Client: Which surface does the binder cover? My target is a C-type lectin domain-containing protein from Mytilus, possibly just one domain of it, and I have a 70-residue minibinder.

Target: MAKQLFTCLLYVSILVSVYSDCPLGFMRFQESCYAILPVKVSWAEALRLCQAFQAKLAWIDSAIEDKFIEGMLNRYHDSIATAEVWMGGTDMLIEGIWVWADTLKPFTYTNWFPGEPNNEHGQHCLGLFRDKGFKWDDNRCELKMAPLCKAT

Starting binder: DEQKEQLAILVQELFQALEEELKENDVPETLKEFYKQLQEEIDSNDASFDKLEMLVMALMQLLKAIAKQQ

Co-folded model of the target and the binder:
């Protein structure tokens, strides 16, 4: 009786640990954790801020992940004070070749708003349009936007 | 609406706790700037429930980050 209860509680504790391992203040999706921060920062500041929380400026690997992020950001749509949300994508190393800053790997999945990226000089950082369904835009890296942080 | 008011109280308690931690610890400038912006967000008027939720999440992350500096 007591040994079976102890084993059951141990098993439940292990399962809870596996399924609830996001940092405090992050929302879980699959094996990743996400936080939208209510601040206005440049893209470079966004990189540093996410790192301070032991996360990275977010990247998107699949349509399923993109749909979750869209749903999460839509929940907070009216509370996001910026026109776009910063993501970890950039083409500042080679214009037109978009990579994720953390890995320097090229984009495989994309969800550009129609006509984007427009390849205008000076727009080397990835943002999500708040008022266009959080589809993707290239923008000036010095603009102040709310960042989305991701941890694994 | 009662849940919103309790959340607003929690936000105020977290700000008070963080104010003490920021004065008593050597905190990176990035985190001090983050805290300042969070204060400006709450001071900007009638915070919605979702805004208060975002603030709680951000304030808890900041508190964890300061604890990690020790």
């Amino acid at each position: 009786m007591a040994k079976q209860l102890f084993t059951c509680l141990l098993y439940v504790s292990i399962l809870v640990s596996v399924y609830s391992d996001c940092p405090l203040g992050f929302m879980r999706f699959q094996e990743s954790c996400y936080a939208i921060l209510p601040v206005k920062v440049s893209w470079a500041e966004a990189l540093r801020l996410c790192q301070a929380f032991q996360a990275k400026l977010a990247w998107i690997d699949s349509a399923i992940e993109d749909k979750f992020i869209e749903g999460m950001l839509n929940r907070y749509h009216d509370s996001i004070a910026t026109a776009e949300v910063w993501m970890g994508g950039t083409d500042m190393l080679i214009e037109g070749i978009w990579v994720w800053a953390d890995t320097l790997k090229p984009f495989t999945y994309t969800n550009w708003f129609p006509g984007e990226p427009n390849n205008e000089h000076g727009q080397h950082c990835l943002g999500l349009f708040r008022d266009k369904g959080f589809k993707w835009d290239d923008n000036r890296c010095e603009l102040k936007m709310a960042p989305l942080c991701k941890a694994t | 609406d009662e849940q919103k008011e309790q959340l607003a109280i929690l936000v105020q308690e977290l700000f008070q706790a963080l104010e003490e931690e920021l004065k008593e610890n050597d905190v990176p400038e990035t985190l001090k700037e983050f805290y300042k912006q969070l204060q400006e967000e709450i001071d900007s008027n009638d915070a919605s429930f979702d805004k208060l939720e975002m603030l709680v999440m951000a304030l808890m992350q900041l508190l964890k980050a300061i604890a990690k500096q020790q």

Consultant: Its second and third helices lie across a patch of target helices, strands and loops, stretching from Leu24 past Pro38 and Phe53 to Arg75, Tyr76 and Ser79. All the structures and outcomes here are model predictions, untested by experiment.

Client: My opening claim is that mutating the binder's leucine 31 to alanine leaves binding about equal. True or false?

Consultant: False; predicted binding is far worse. Leu31, on the second helix, rests against the target's Phe53, and the variant has no reliable placement. Alanine is probably too short to cover that ring.

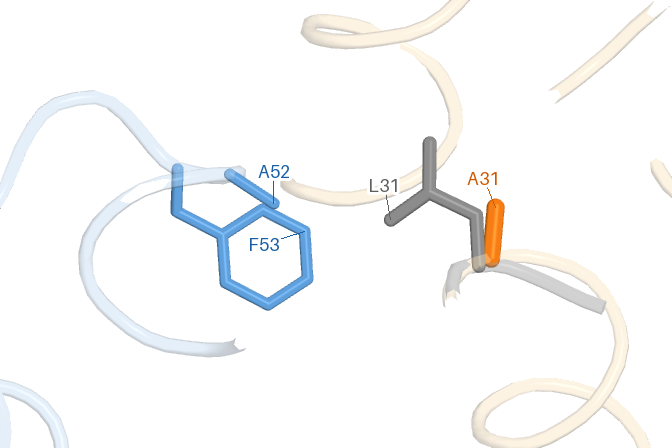
Leucine 31 to alanine near target Ala52 and Phe53, with the old side chain gray, the new one orange and target residues blue. Dashes in these pictures mark polar contacts in a single prediction; the text follows the consensus of the predictions, so the two can differ.

Client: Is binding enhanced by alanine 65 to threonine?

Consultant: No, it is essentially unaltered in the model. This third-helix position touches the target's Phe53 either way, so a little extra bulk seems to fit. Elsewhere, binder Leu31 picks up target Ala52, while binder Gln61 loses its hydrogen bond to the target's Leu24 backbone. Alanine stays.

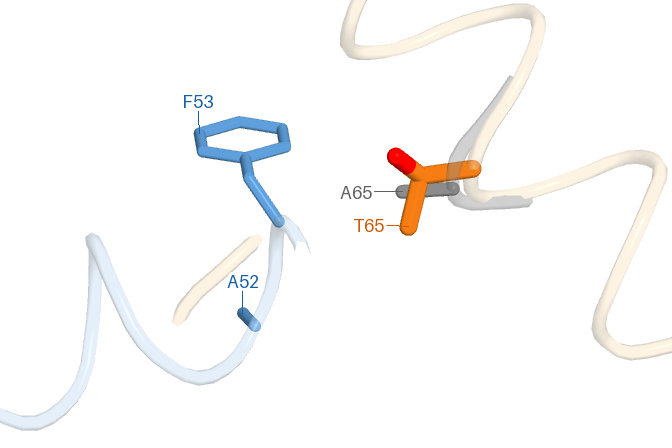
Alanine 65 to threonine, with target Ala52 and Phe53.

Client: How does glutamate 53 to threonine alter recognition?

Consultant: Predicted recognition worsens sharply. The binder's Glu53, on the third helix, forms a salt bridge with target Arg75 and a hydrogen bond with Tyr76. Threonine lacks both the charge and the reach, which may be why the variant finds no convincing fit.

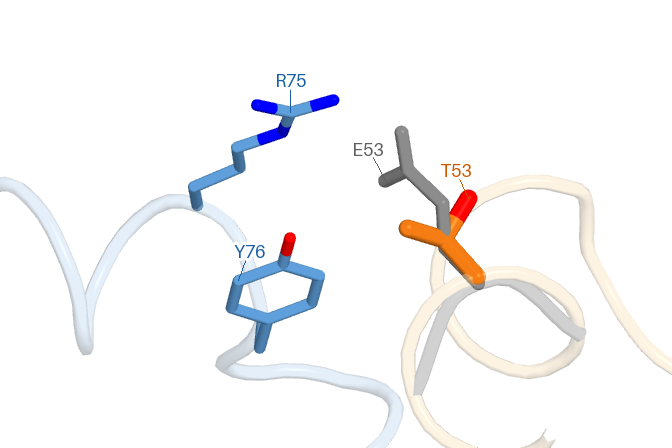
Glutamate 53 to threonine beside target Arg75 and Tyr76.

Client: Rate lysine 51 to alanine.

Consultant: Neutral for predicted binding, most likely. Lys51, on the third helix, touches target Ser79 and bonds to its backbone. Alanine loses both contacts but keeps a hydrogen bond from its own backbone to Ser79, suggesting the long side chain adds little. The running best keeps lysine.

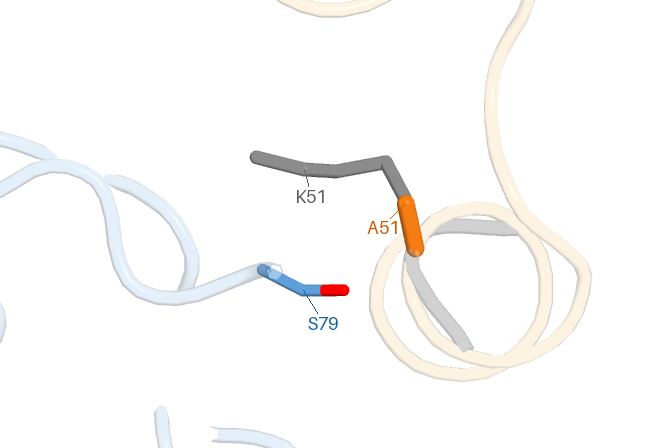
Lysine 51 to alanine next to target Ser79.

Client: Does alanine 58 to isoleucine undermine what the running best does well?

Consultant: Yes, it severely undermines predicted binding. Ala58, midway along the third helix, sits against the target's Pro38. The variant cannot be placed with confidence, and I suspect there is no room for a larger, branched side chain.

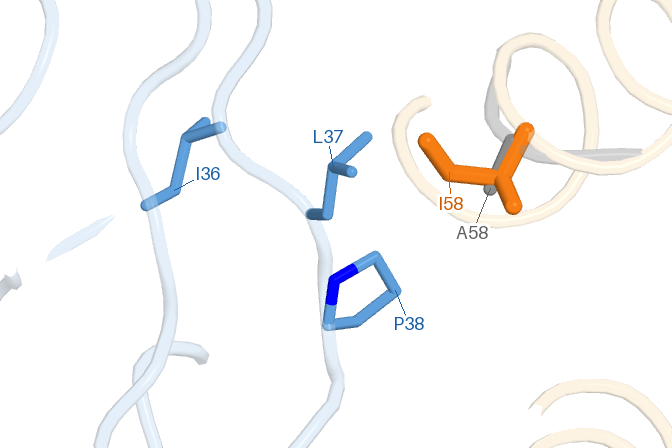
Leaving alanine 58 for isoleucine, by target Ile36, Leu37 and Pro38.

Client: True or false: leucine 31 to glutamate binds about as well as the running best?

Consultant: False; it is expected to bind far worse. A carboxylate replaces the greasy contact with target Phe53, and no dependable arrangement emerges. Burying a charge against that ring is probably costly.

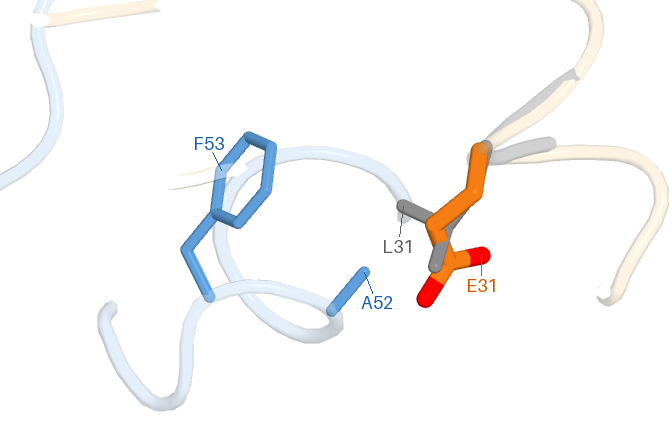
Leucine 31 to glutamate, with target Ala52 and Phe53.

Client: Does glutamine 61 to arginine enhance binding?

Consultant: No, computed binding hardly moves. Gln61, on the third helix, touches target Phe26 and Phe53 and bonds to the Leu24 backbone. Arginine keeps both ring contacts and bonds to the Phe53 backbone instead, apparently an even trade. It is not carried forward.

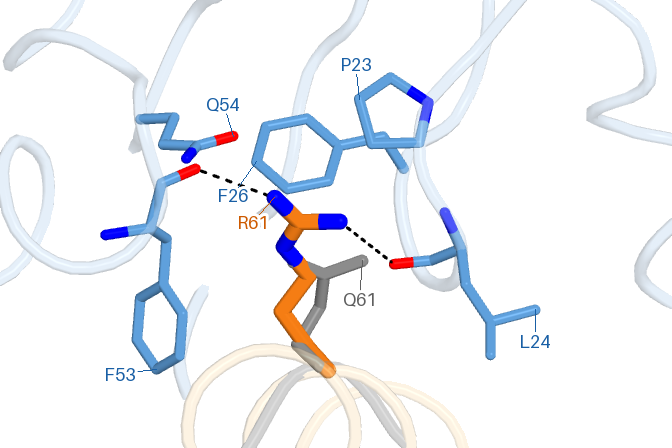
Glutamine 61 to arginine among target Leu24, Phe26 and Phe53.

Client: What does glutamine 61 to glutamate do to recognition?

Consultant: Recognition is predicted to worsen, and the placement becomes uncertain. Glutamate has glutamine's shape but cannot donate a side-chain hydrogen bond. That could forfeit the link to target Leu24 while leaving a negative charge beside two aromatic rings.

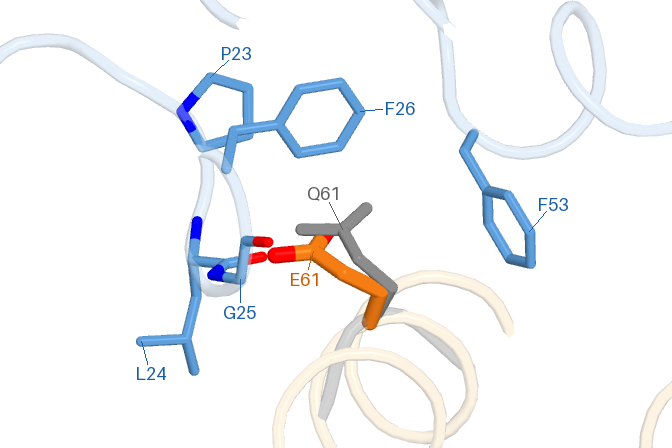
Glutamine 61 to glutamate near target Leu24, Phe26 and Phe53.

Client: How would you rate glutamate 53 to alanine?

Consultant: Very harmful, most likely, by the prediction. A methyl group cannot replace the bonds to target Arg75 and Tyr76, and the model again settles on no trustworthy complex. Together with threonine, this points to a need for the carboxylate.

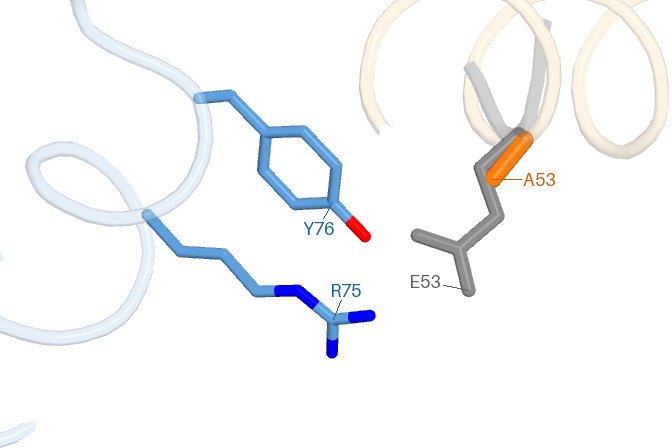
Glutamate 53 to alanine, with target Arg75 and Tyr76.

Client: Does glutamine 61 to serine undermine the running best?

Consultant: No, it builds on it in the model and becomes the running best. Serine keeps the bond to the target's Leu24 backbone and the Phe53 contact, giving up Phe26. Binder Leu31 gains target Ala52, and binder Met57 gains target Met27 and Tyr76, though binder Lys51 loses its bond to the Ser79 backbone. A smaller hydrogen-bond donor may let the helices settle more snugly.

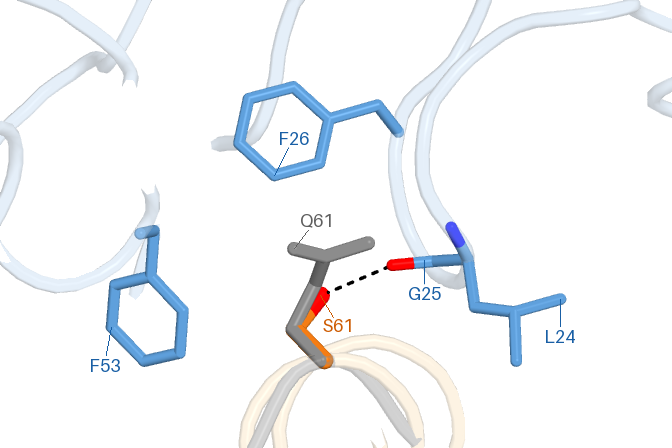
Glutamine 61 to serine beside target Leu24, Phe26 and Phe53.

Client: I claim that glutamine 37 to glutamate and the new running best bind about equally. True or false?

Consultant: False; modelled binding is far worse. Gln37, on the second helix, touches target Val39 and bonds to the Lys40 backbone. The variant has no credible docking, perhaps because that bond needs an amide donor, which glutamate lacks.

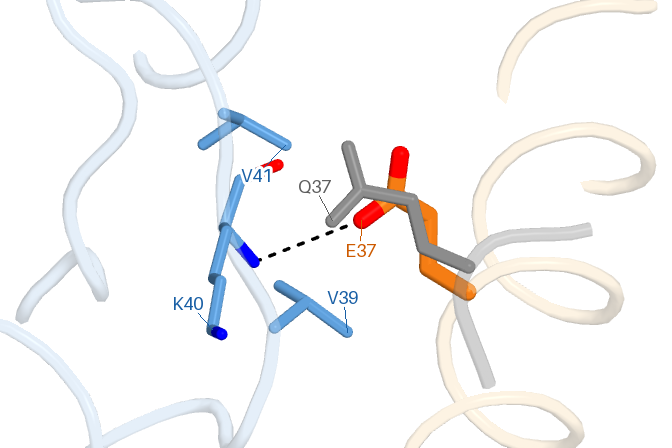
Glutamine 37 to glutamate near target Val39, Lys40 and Val41.

Client: Is binding enhanced by glutamine 37 to asparagine?

Consultant: No, predicted binding is diminished. The shorter amide still touches target Val39 but misses the Lys40 backbone, so reach seems to matter too. Binder Met57 also loses target Tyr76. New contacts from binder Leu38, Glu41 and Lys51 apparently do not compensate.

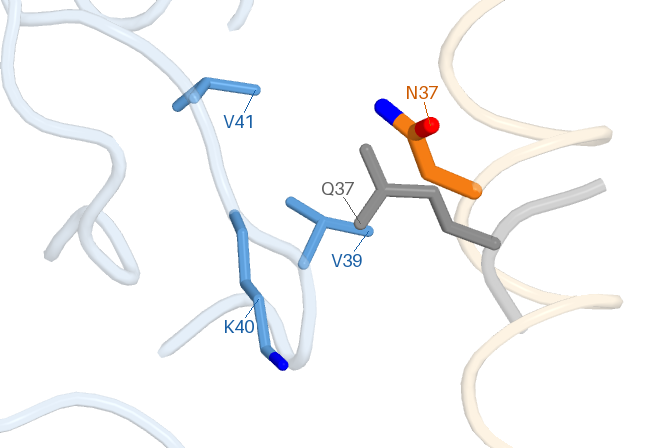
Glutamine 37 to asparagine, with target Val39, Lys40 and Val41.

Client: How does alanine 65 to phenylalanine change recognition?

Consultant: It worsens greatly in the prediction. Alanine and threonine both fit against target Phe53, but this variant gets no secure placement. A whole ring probably overfills the space.

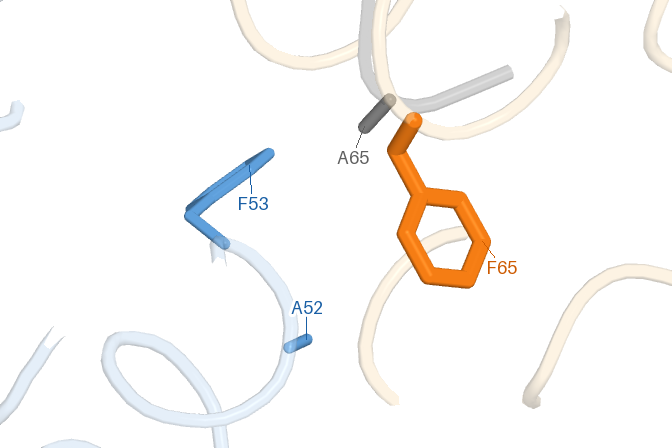
Alanine 65 to phenylalanine by target Ala52 and Phe53.

Client: Rate leucine 31 to isoleucine.

Consultant: Most likely very harmful to predicted binding. Leu31 now touches target Ala52 as well as Phe53, and even its isomer gives no reliable complex. With alanine and glutamate also faring badly, I infer that leucine's shape matters along with its greasiness.

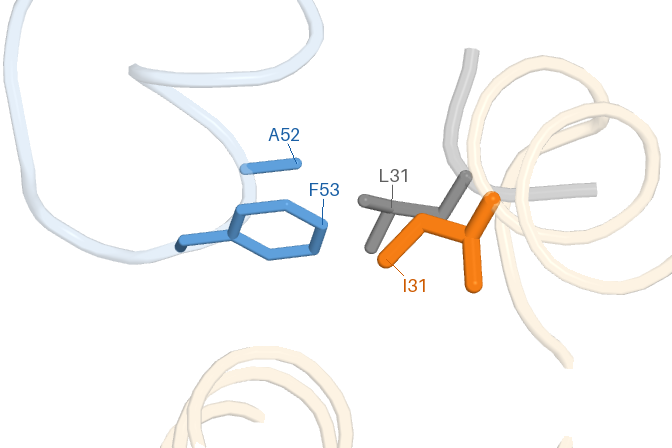
Leucine 31 to isoleucine next to target Ala52 and Phe53.

Client: Does methionine 57 to asparagine undermine the running best?

Consultant: No, it improves predicted binding and becomes the running best. Met57, on the third helix, touches target Gly25, Met27 and Tyr76, while asparagine touches only Gly25. The contacts do not explain this gain.

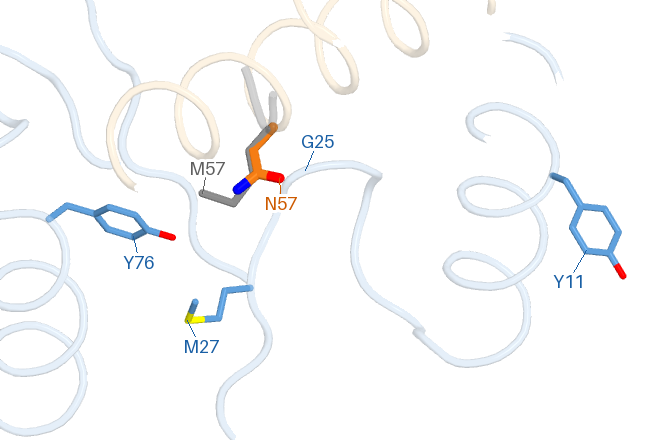
Methionine 57 to asparagine among target Gly25, Met27 and Tyr76.

Client: True or false: lysine 64 to glutamine binds about as well as the running best?

Consultant: False; it is predicted to bind far better and is carried forward. Lys64, on the third helix, simply leans on target Leu24. Glutamine keeps that contact and adds a hydrogen bond to its backbone. A neutral amide plausibly suits this loop better than a charge does.

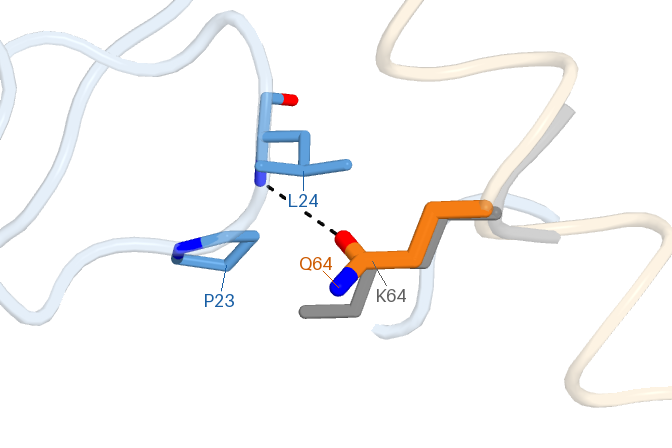
Lysine 64 to glutamine beside target Pro23 and Leu24.

Client: Which design comes out best overall?

Consultant: The one combining Ser61, Asn57 and Gln64. It has a confidently modelled interface and is predicted to bind far better than the start.

Final binder: DEQKEQLAILVQELFQALEEELKENDVPETLKEFYKQLQEEIDSNDASFDKLEMLVNALMSLLQAIAKQQ

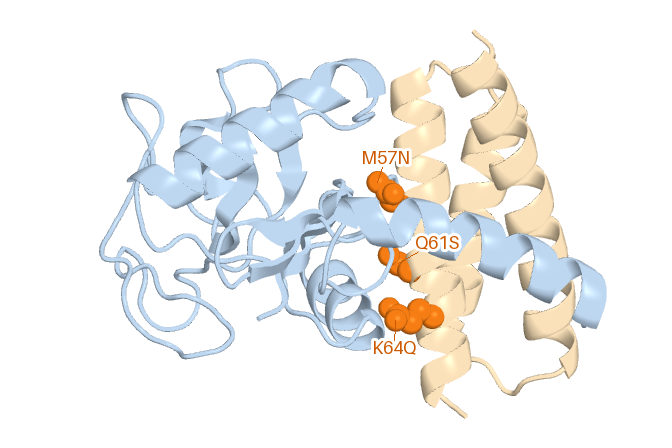
The whole final complex, with the target pale blue, the binder pale orange and side chains that differ from the start as orange spheres.

Client: So what does this target want from a binder?

Consultant: The predictions favor leucine at binder position 31 against target Ala52 and Phe53, glutamate at 53 for Arg75 and Tyr76, and glutamine at 37 to reach the Lys40 backbone. They favor small side chains at 58 and 65, facing target Pro38 and Phe53. Along the target's Leu24 loop they prefer neutral polar residues: asparagine at 57, with serine at 61 and glutamine at 64 bonding to the backbone. Binder Phe34 and Met54 make broad hydrophobic contacts, though no round tests them, and position 51 tolerates alanine.

The predictions argue against negative charge at binder positions 31, 37 and 61, shortening 31, 37 or 53, isoleucine at 31, and bulk at 58 or 65.